# Mutations in a minibinder against a Streptomyces fibronectin type III protein

An arginine in a loop of the target lay against the binder's β-sheet, paired with a glutamate and flanked by glutamine, phenylalanine and alanine. The target was a fibronectin type III domain-containing protein from Streptomyces, and the binder was a 73-residue minibinder. All structures and binding effects described here were computed, and none was measured.

Target sequence: MVSGVRSIAPPQHVAASTTDTDVVLSWREPSGTGTTDPVVRRSPATADGSRDRQTVTCGDRTTSADASGDTVDRCVDATGRHGTASVHAIQRRDGSGRLSLPSAEVTATRPATRRRRRP

Starting binder: MAKIKIWGHDKENKEVEAELYVDGNAALFQYFVNKKTKEGEVAVAVEDPEFKKEAEKYIPEFLKLVKKALKKQ

Here is the predicted structure of the unmutated complex.
Amino acid sequence: MVSGVRSIAPPQHVAASTTDTDVVLSWREPSGTGTTDPVVRRSPATADGSRDRQTVTCGDRTTSADASGDTVDRCVDATGRHGTASVHAIQRRDGSGRLSLPSAEVTATRPATRRRRRP
Amino acid sequence: MAKIKIWGHDKENKEVEAELYVDGNAALFQYFVNKKTKEGEVAVAVEDPEFKKEAEKYIPEFLKLVKKALKKQ
Repeated sequence: MVSGVRSIAPPQHVAASTTDTDVVLSWREPSGTGTTDPVVRRSPATADGSRDRQTVTCGDRTTSADASGDTVDRCVDATGRHGTASVHAIQRRDGSGRLSLPSAEVTATRPATRRRRRP
Repeated sequence: MAKIKIWGHDKENKEVEAELYVDGNAALFQYFVNKKTKEGEVAVAVEDPEFKKEAEKYIPEFLKLVKKALKKQ
């Protein structure tokens, strides 16, 4: 007998970009899933096998729809060290607290701080 | 030799996550307090559904790691 137990699907198409000061993550929600909350994790880019994963509280968190009607989520990570590369992965958590597998990892560098003396 | 590794833990919320890799197959083990039932639960997430039965054989080993991670209560 084959059991068709369905796992919570992880976020899809994770991407990173930056503002002048922060890392911005975006991802897509899989179709046909119930309400979930994202769990955003950050770790140092240079630590292999490290367990220094931190949960990020998003500074600006939005959800929108693209032209196809797919849900696009966005998180501003304003908590990483400036000038430092980090690896991010995102999981989904359902209403009971079950977690998905992590998404694909993305690497981003939080921009270095600017000096005030500029024109 | 065990290939299951702690991915993260949270003693305050009694949550432990561990990853397993076997022959390119990945699983995430999670111990957590279910928000609806209020009871401790083990969940296993796999990418390939056919890997789930194999991954579930590691639950006893995962539970030993959970005990160690949450021991200082």

Binder strands 3 and 4 initially covered the target's S96–L101 loop, while strands 1 and 2 faced an arginine-rich surface that included target R41, R51, R53 and R93. Each mutant was compared with its parent, the best design up to that point. All mutations were in the binder.

(1) A27→L enlarged a strand 3 alanine that only grazed target L101. Predicted binding was essentially unchanged, and the parent was kept. The leucine found no lasting partner, and although neighbouring binder L28 settled against target L101, this brought no evident benefit.

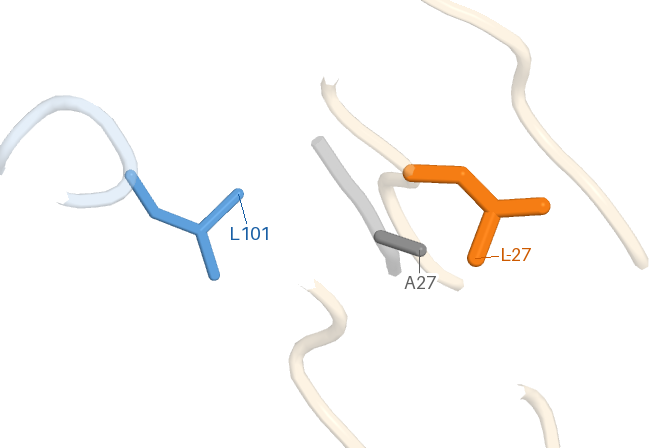
A27→L beside target L101, with the old side chain in gray, the new one in orange and the target residue in blue. Only one of the repeated predictions is pictured each time, with dashes for its possible hydrogen bonds; the text goes by what most predictions agree on, which may be fewer bonds.

(2) E41→N replaced the strand 4 glutamate that formed a salt bridge with target R98. Predicted affinity was far lower, and the mutation was dropped. The binder could not be placed reliably on the target. The starting interface probably depended on that charge pair, for which a shorter, neutral amide offered no substitute.

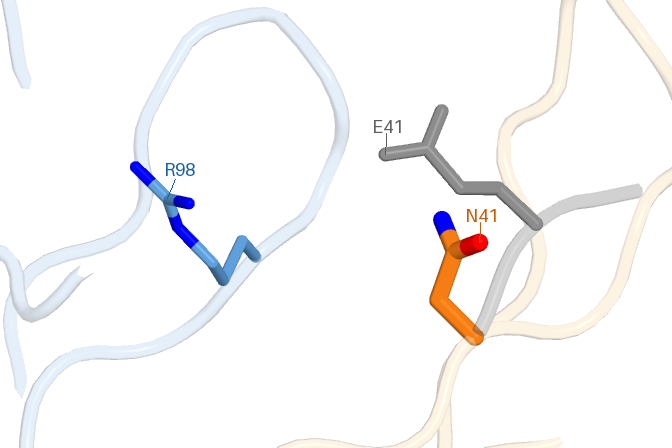
E41→N with target R98.

(3) Q30→N shortened a strand 3 glutamine that hydrogen-bonded to the backbone of target G97 and L99 and lay against R98 and L99. Predicted binding was greatly reduced, so the glutamine stayed. No dependable complex emerged. Asparagine keeps the amide but is one methylene shorter, which suggested that reaching the loop backbone mattered.

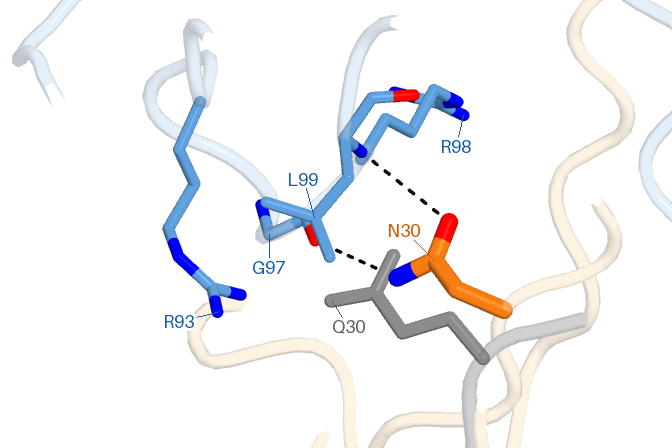
Q30→N with target R93, G97, R98 and L99.

(4) V33→S altered a strand 3 valine in marginal contact with target S96. The mutation was expected to hurt severely and was discarded. The binding mode became uncertain, which so slight a contact did not explain. Valine favors β-strands more than serine does, so the binder's own sheet may have suffered.

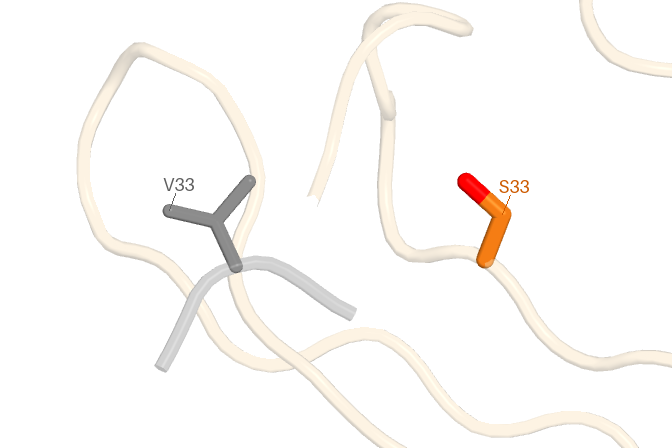
V33→S laid onto the parent's pose, with no target residue near enough to draw.

(5) Q30→W put an indole in place of the amide that bonded to the backbone of target G97 and L99. Predicted affinity was much lower, and the parent stood. The model gave no trustworthy arrangement, but the bulky, rigid ring probably could not reproduce glutamine's hydrogen bonds.

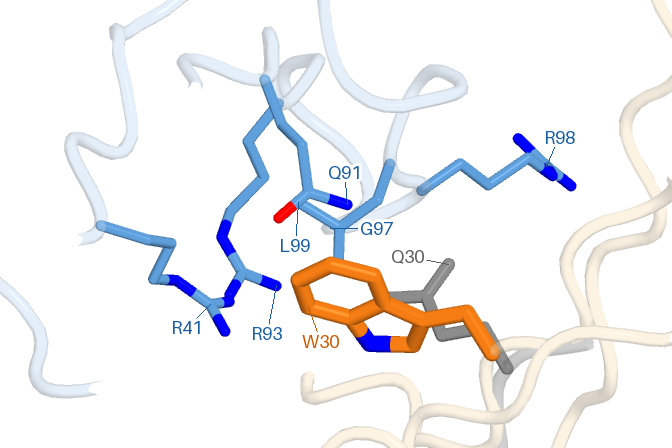
Q30→W laid onto the parent's pose, with target R41, Q91, R93 and G97–L99.

(6) F32→Y + E41→S changed both the strand 3 ring resting on target G97 and R98 and the glutamate paired with R98. Predicted binding was reduced, and neither mutation was kept. The tyrosine only brushed target S96 and R98, the serine had no stable contact, and binder N34 and K35 let go of target S96. New packing by binder W7 and L28 apparently did not offset the looser hold on the loop, though the loss could not be assigned to either mutation alone.

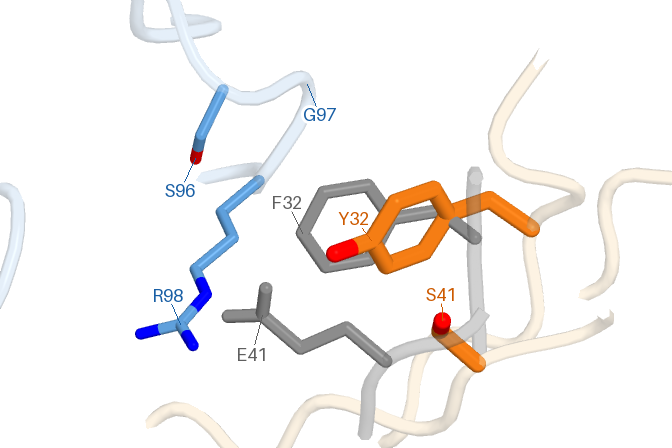
F32→Y + E41→S with target S96, G97 and R98.

(7) K5→E reversed the charge of a strand 1 lysine at the fringe of target R51. Predicted affinity stayed about the same, and the parent was retained. The glutamate formed no persistent salt bridge, and binder N34 lost its contact with target S96. An opposite charge merely placed near an arginine seemed insufficient.

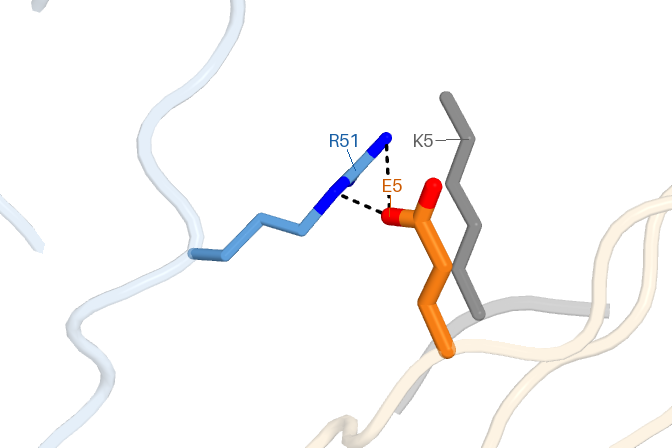
K5→E with target R51.

(8) F32→R exchanged the ring lying on target G97 and R98 for a cation. Predicted binding was sharply reduced, and phenylalanine remained. No reliable pose was found. Arginine plausibly removed a flat packing surface while bringing positive charge close to target R98.

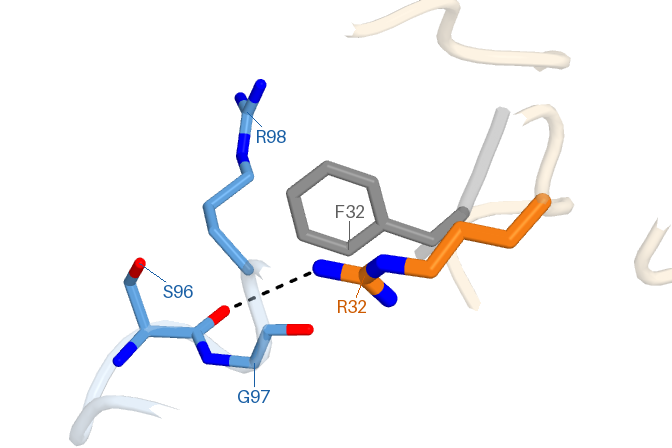
F32→R with target S96, G97 and R98.

(9) Q30→D placed a short acid where glutamine had bonded to the backbone of target G97 and L99. With predicted affinity far lower, the mutant was set aside. Its placement was unresolved, but aspartate has less reach and no side-chain hydrogen-bond donor, and either could have cost the backbone bonds.

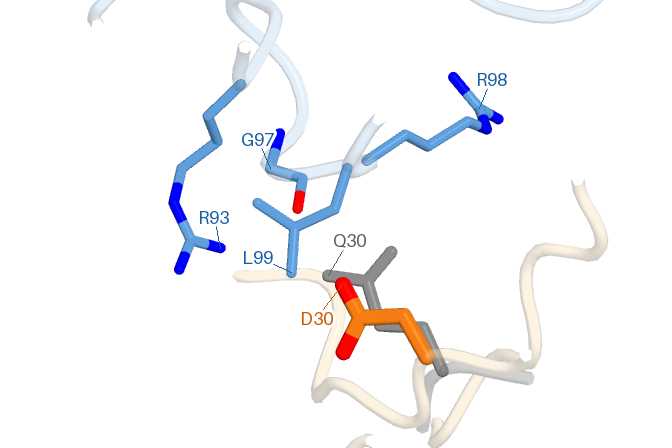
Q30→D laid onto the parent's pose, with target R93 and G97–L99.

(10) G8→Q + V46→I changed a strand 1 glycine with no regular contact and a strand 4 valine that skimmed target S7 and L101. Predicted binding was greatly improved, and this mutant became the parent. The glutamine lay against target R41. The isoleucine packed against target V5, while its backbone hydrogen-bonded to target S7 and the backbone of R6. Binder W7 also gained a hydrogen bond to target Q91, and binder E41 one to target S3. Pairing of strand 4 with the target's N-terminal segment probably contributed, although neither mutation was tested alone.

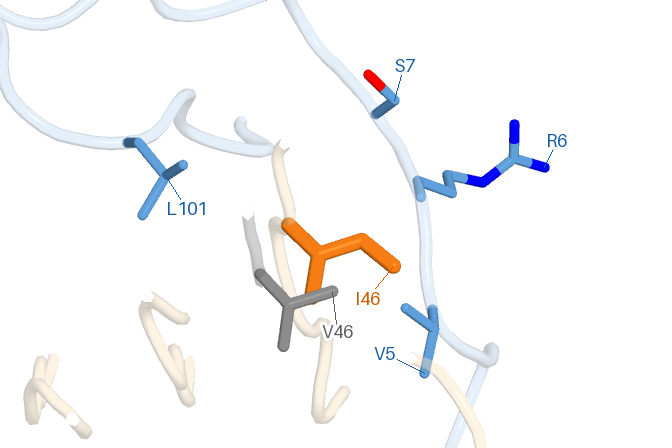
V46→I with target V5, R6, S7 and L101.

(11) N34→Q lengthened a strand 3 asparagine that rested on target S96. Predicted affinity was far lower than the new parent's, and the mutation was rejected. No convincing complex was obtained. The longer amide may have fitted poorly beside the loop, but the original contact did not account for so large an effect.

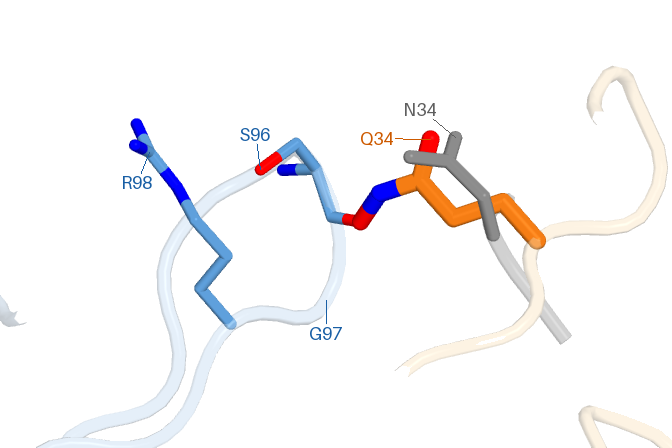
N34→Q with target S96, G97 and R98.

(12) E19→M replaced a strand 2 glutamate that had paired with target R51 in the starting design but had no steady partner in the parent. The mutation was expected to help and was carried forward. Methionine packed against target L101 and P102, and binder L28 reached target L99, although binder K35 lost its hold on target S96. A flexible nonpolar chain likely suited this leucine–proline patch better than an unpaired charge did.

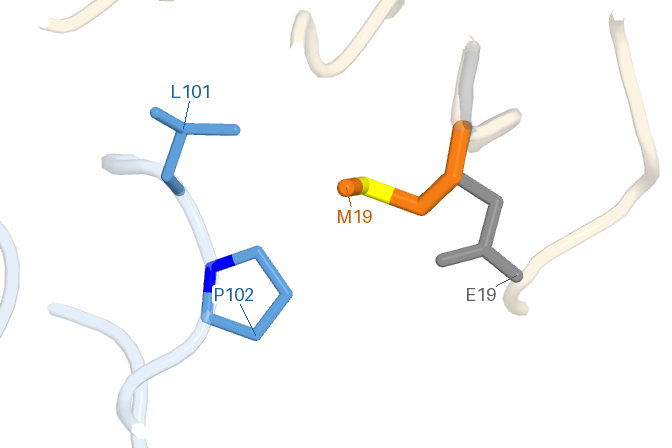
E19→M with target L101 and P102.

(13) P49→A removed a helix 1 proline that made no sustained contact with the target. Predicted binding was effectively unchanged, so the parent stayed. Alanine made no such contact either, consistent with a position outside the interface.

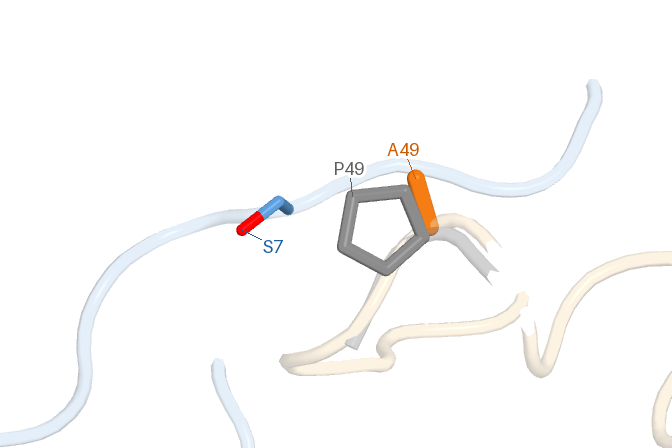
P49→A with target S7.

(14) L28→Y + A45→I enlarged a strand 3 leucine touching target L99 and L101 and a strand 4 alanine touching target S100. Predicted affinity was lower, and both were dropped. The tyrosine hydrogen-bonded to target Q91 and met L101 and P102, and the isoleucine also met L101. However, binder E17 lost its bond to target Q91, binder M19 left target L101, and binder V44 lost its backbone bond to target G4. Together, the larger residues appeared to displace more useful contacts than they added.

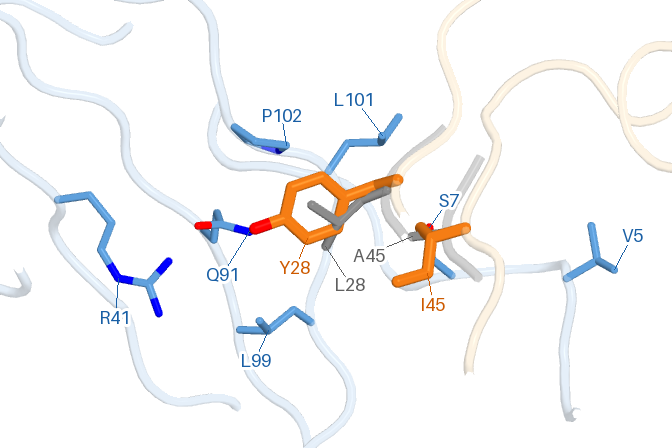
L28→Y + A45→I with nearby target residues, including Q91, L99, L101 and P102.

(15) A27→I + E41→L replaced the alanine at the edge of target L101 and the glutamate that bonded to target S3 and R98. There was no clear change in predicted binding, and the parent was kept. The isoleucine remained peripheral, the new leucine packed against target V2, and binder L28 left target L101. Nonpolar packing may have compensated for the salt bridge, or this broader interface may have needed it less than the starting one did.

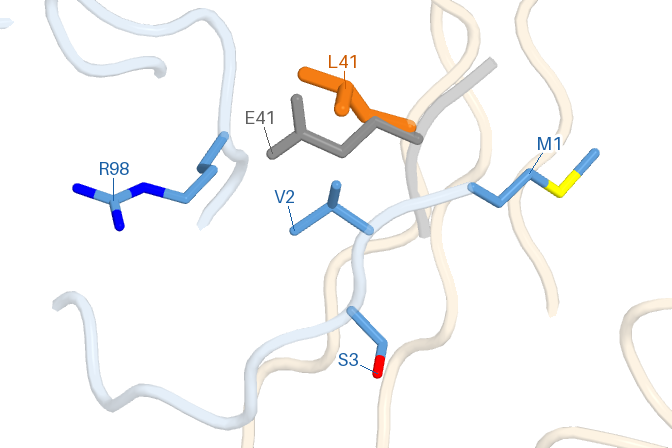
E41→L with target M1, V2, S3 and R98.

(16) L28→M + I46→S altered the leucine on target L99 and L101 and the isoleucine that covered target V5 and paired with the R6 backbone. Predicted affinity was similar to the parent's, and neither mutation was adopted. The methionine held only target L99, the serine's backbone bonded to target S7, and binder W7, M19 and E41 lost some contacts. The contacts did not explain this tolerance, which cautioned against crediting the isoleucine alone for mutant 10.

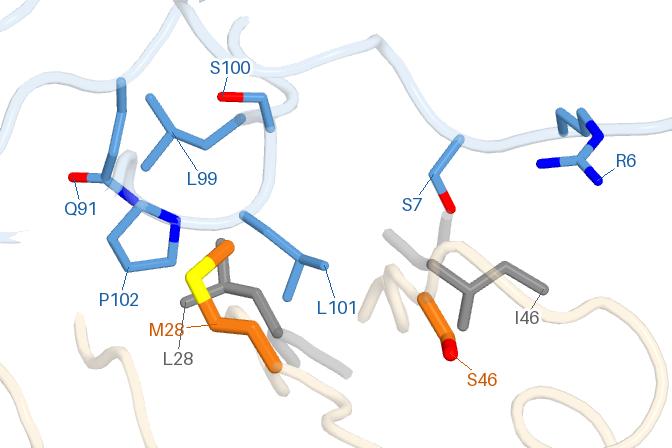
L28→M + I46→S with target R6, S7, Q91 and L99–P102.

(17) F32→Y, now alone, added a hydroxyl to the ring on target G97 and R98. It left predicted binding about the same and was not retained. Tyrosine preserved the packing, while binder E41 lost its contacts with target S3 and R98. Either aromatic ring seemed adequate in this parent, and the salt bridge again appeared dispensable.

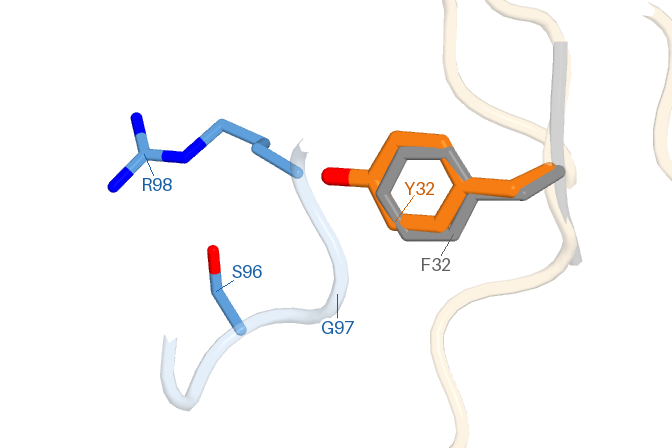
F32→Y with target S96, G97 and R98.

(18) A27→S + E47→R changed the alanine bordering target L101 and a loop glutamate that lightly touched target S7 and L101. The pair was expected neither to help nor to hurt, and the parent remained. The serine stayed marginal, the arginine lay against target L101, and binder N34 and K35 regained target S96. Loss of the hydrogen bond between binder W7 and target Q91 may have offset these gains.

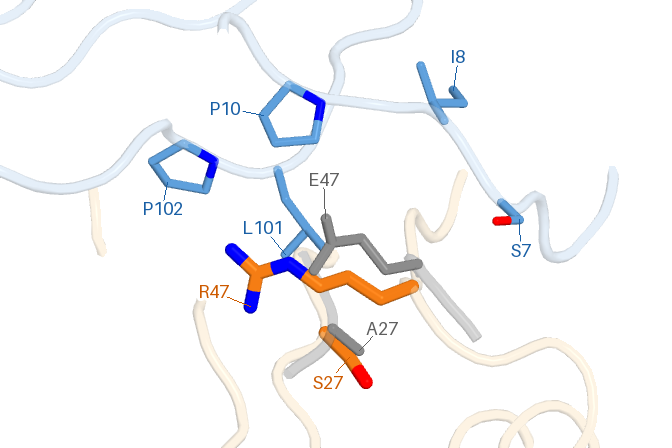
A27→S + E47→R with target S7, I8, P10, L101 and P102.

(19) Q30→R + E47→F replaced the glutamine bonded to target G97 and L99 and the glutamate skirting target S7 and L101. Predicted binding was reduced, and the pair was discarded. The phenylalanine packed against target P10 and L101. The arginine kept the backbone bond to target G97, lost that to L99 and sat close to the like charge of target R93. Binder E15 lost its salt bridge to that residue, and binder F32 came off the loop. Repulsion was a plausible cause, though the two mutations were not separated.

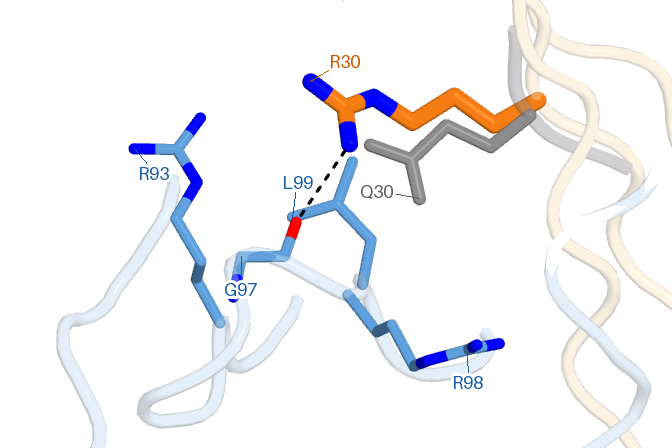
Q30→R with target R93, G97, R98 and L99.

The best design was mutant 12, which carried G8→Q + E19→M + V46→I. Its predicted binding was greatly improved over the start, and its interface was modelled with confidence.

Final binder: MAKIKIWQHDKENKEVEAMLYVDGNAALFQYFVNKKTKEGEVAVAIEDPEFKKEAEKYIPEFLKLVKKALKKQ

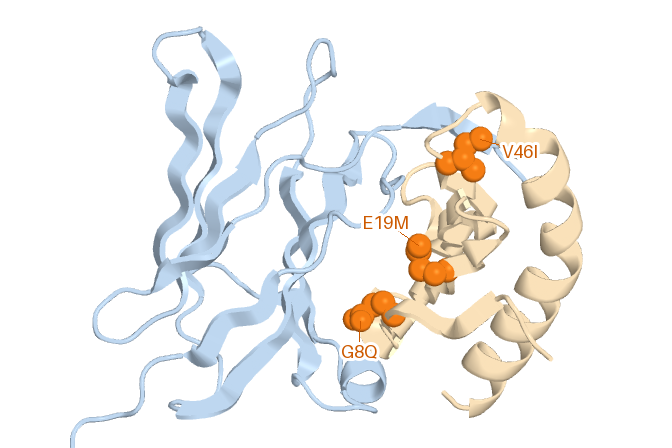
The final complex, with the target in pale blue, the binder in pale orange and side chains that differ from the start as orange spheres.

Overall, the predictions favored a binder that held the target's G97–P102 loop and paired with its N-terminal segment. On the loop, they favored glutamine at binder position 30 for backbone hydrogen bonds, an aromatic ring at 32, and flexible nonpolar residues at 19 and 28 against target L99, L101 and P102. Along the N-terminal segment, binder V42, V44 and I46 supplied backbone bonds and covered target V2 and V5. Binder W7, Q8, E15 and E17 met the arginine-rich surface through packing and salt bridges. Glutamate at 41 appeared important in the starting interface but less so in the extended one.

The predictions argued against shortening, enlarging or charging binder Q30, placing a cation at 32, introducing serine at 33 or glutamine at 34, and adding bulk at 28 and 45 together. The mutants tried at the peripheral positions 5, 27, 47 and 49 offered no predicted gain.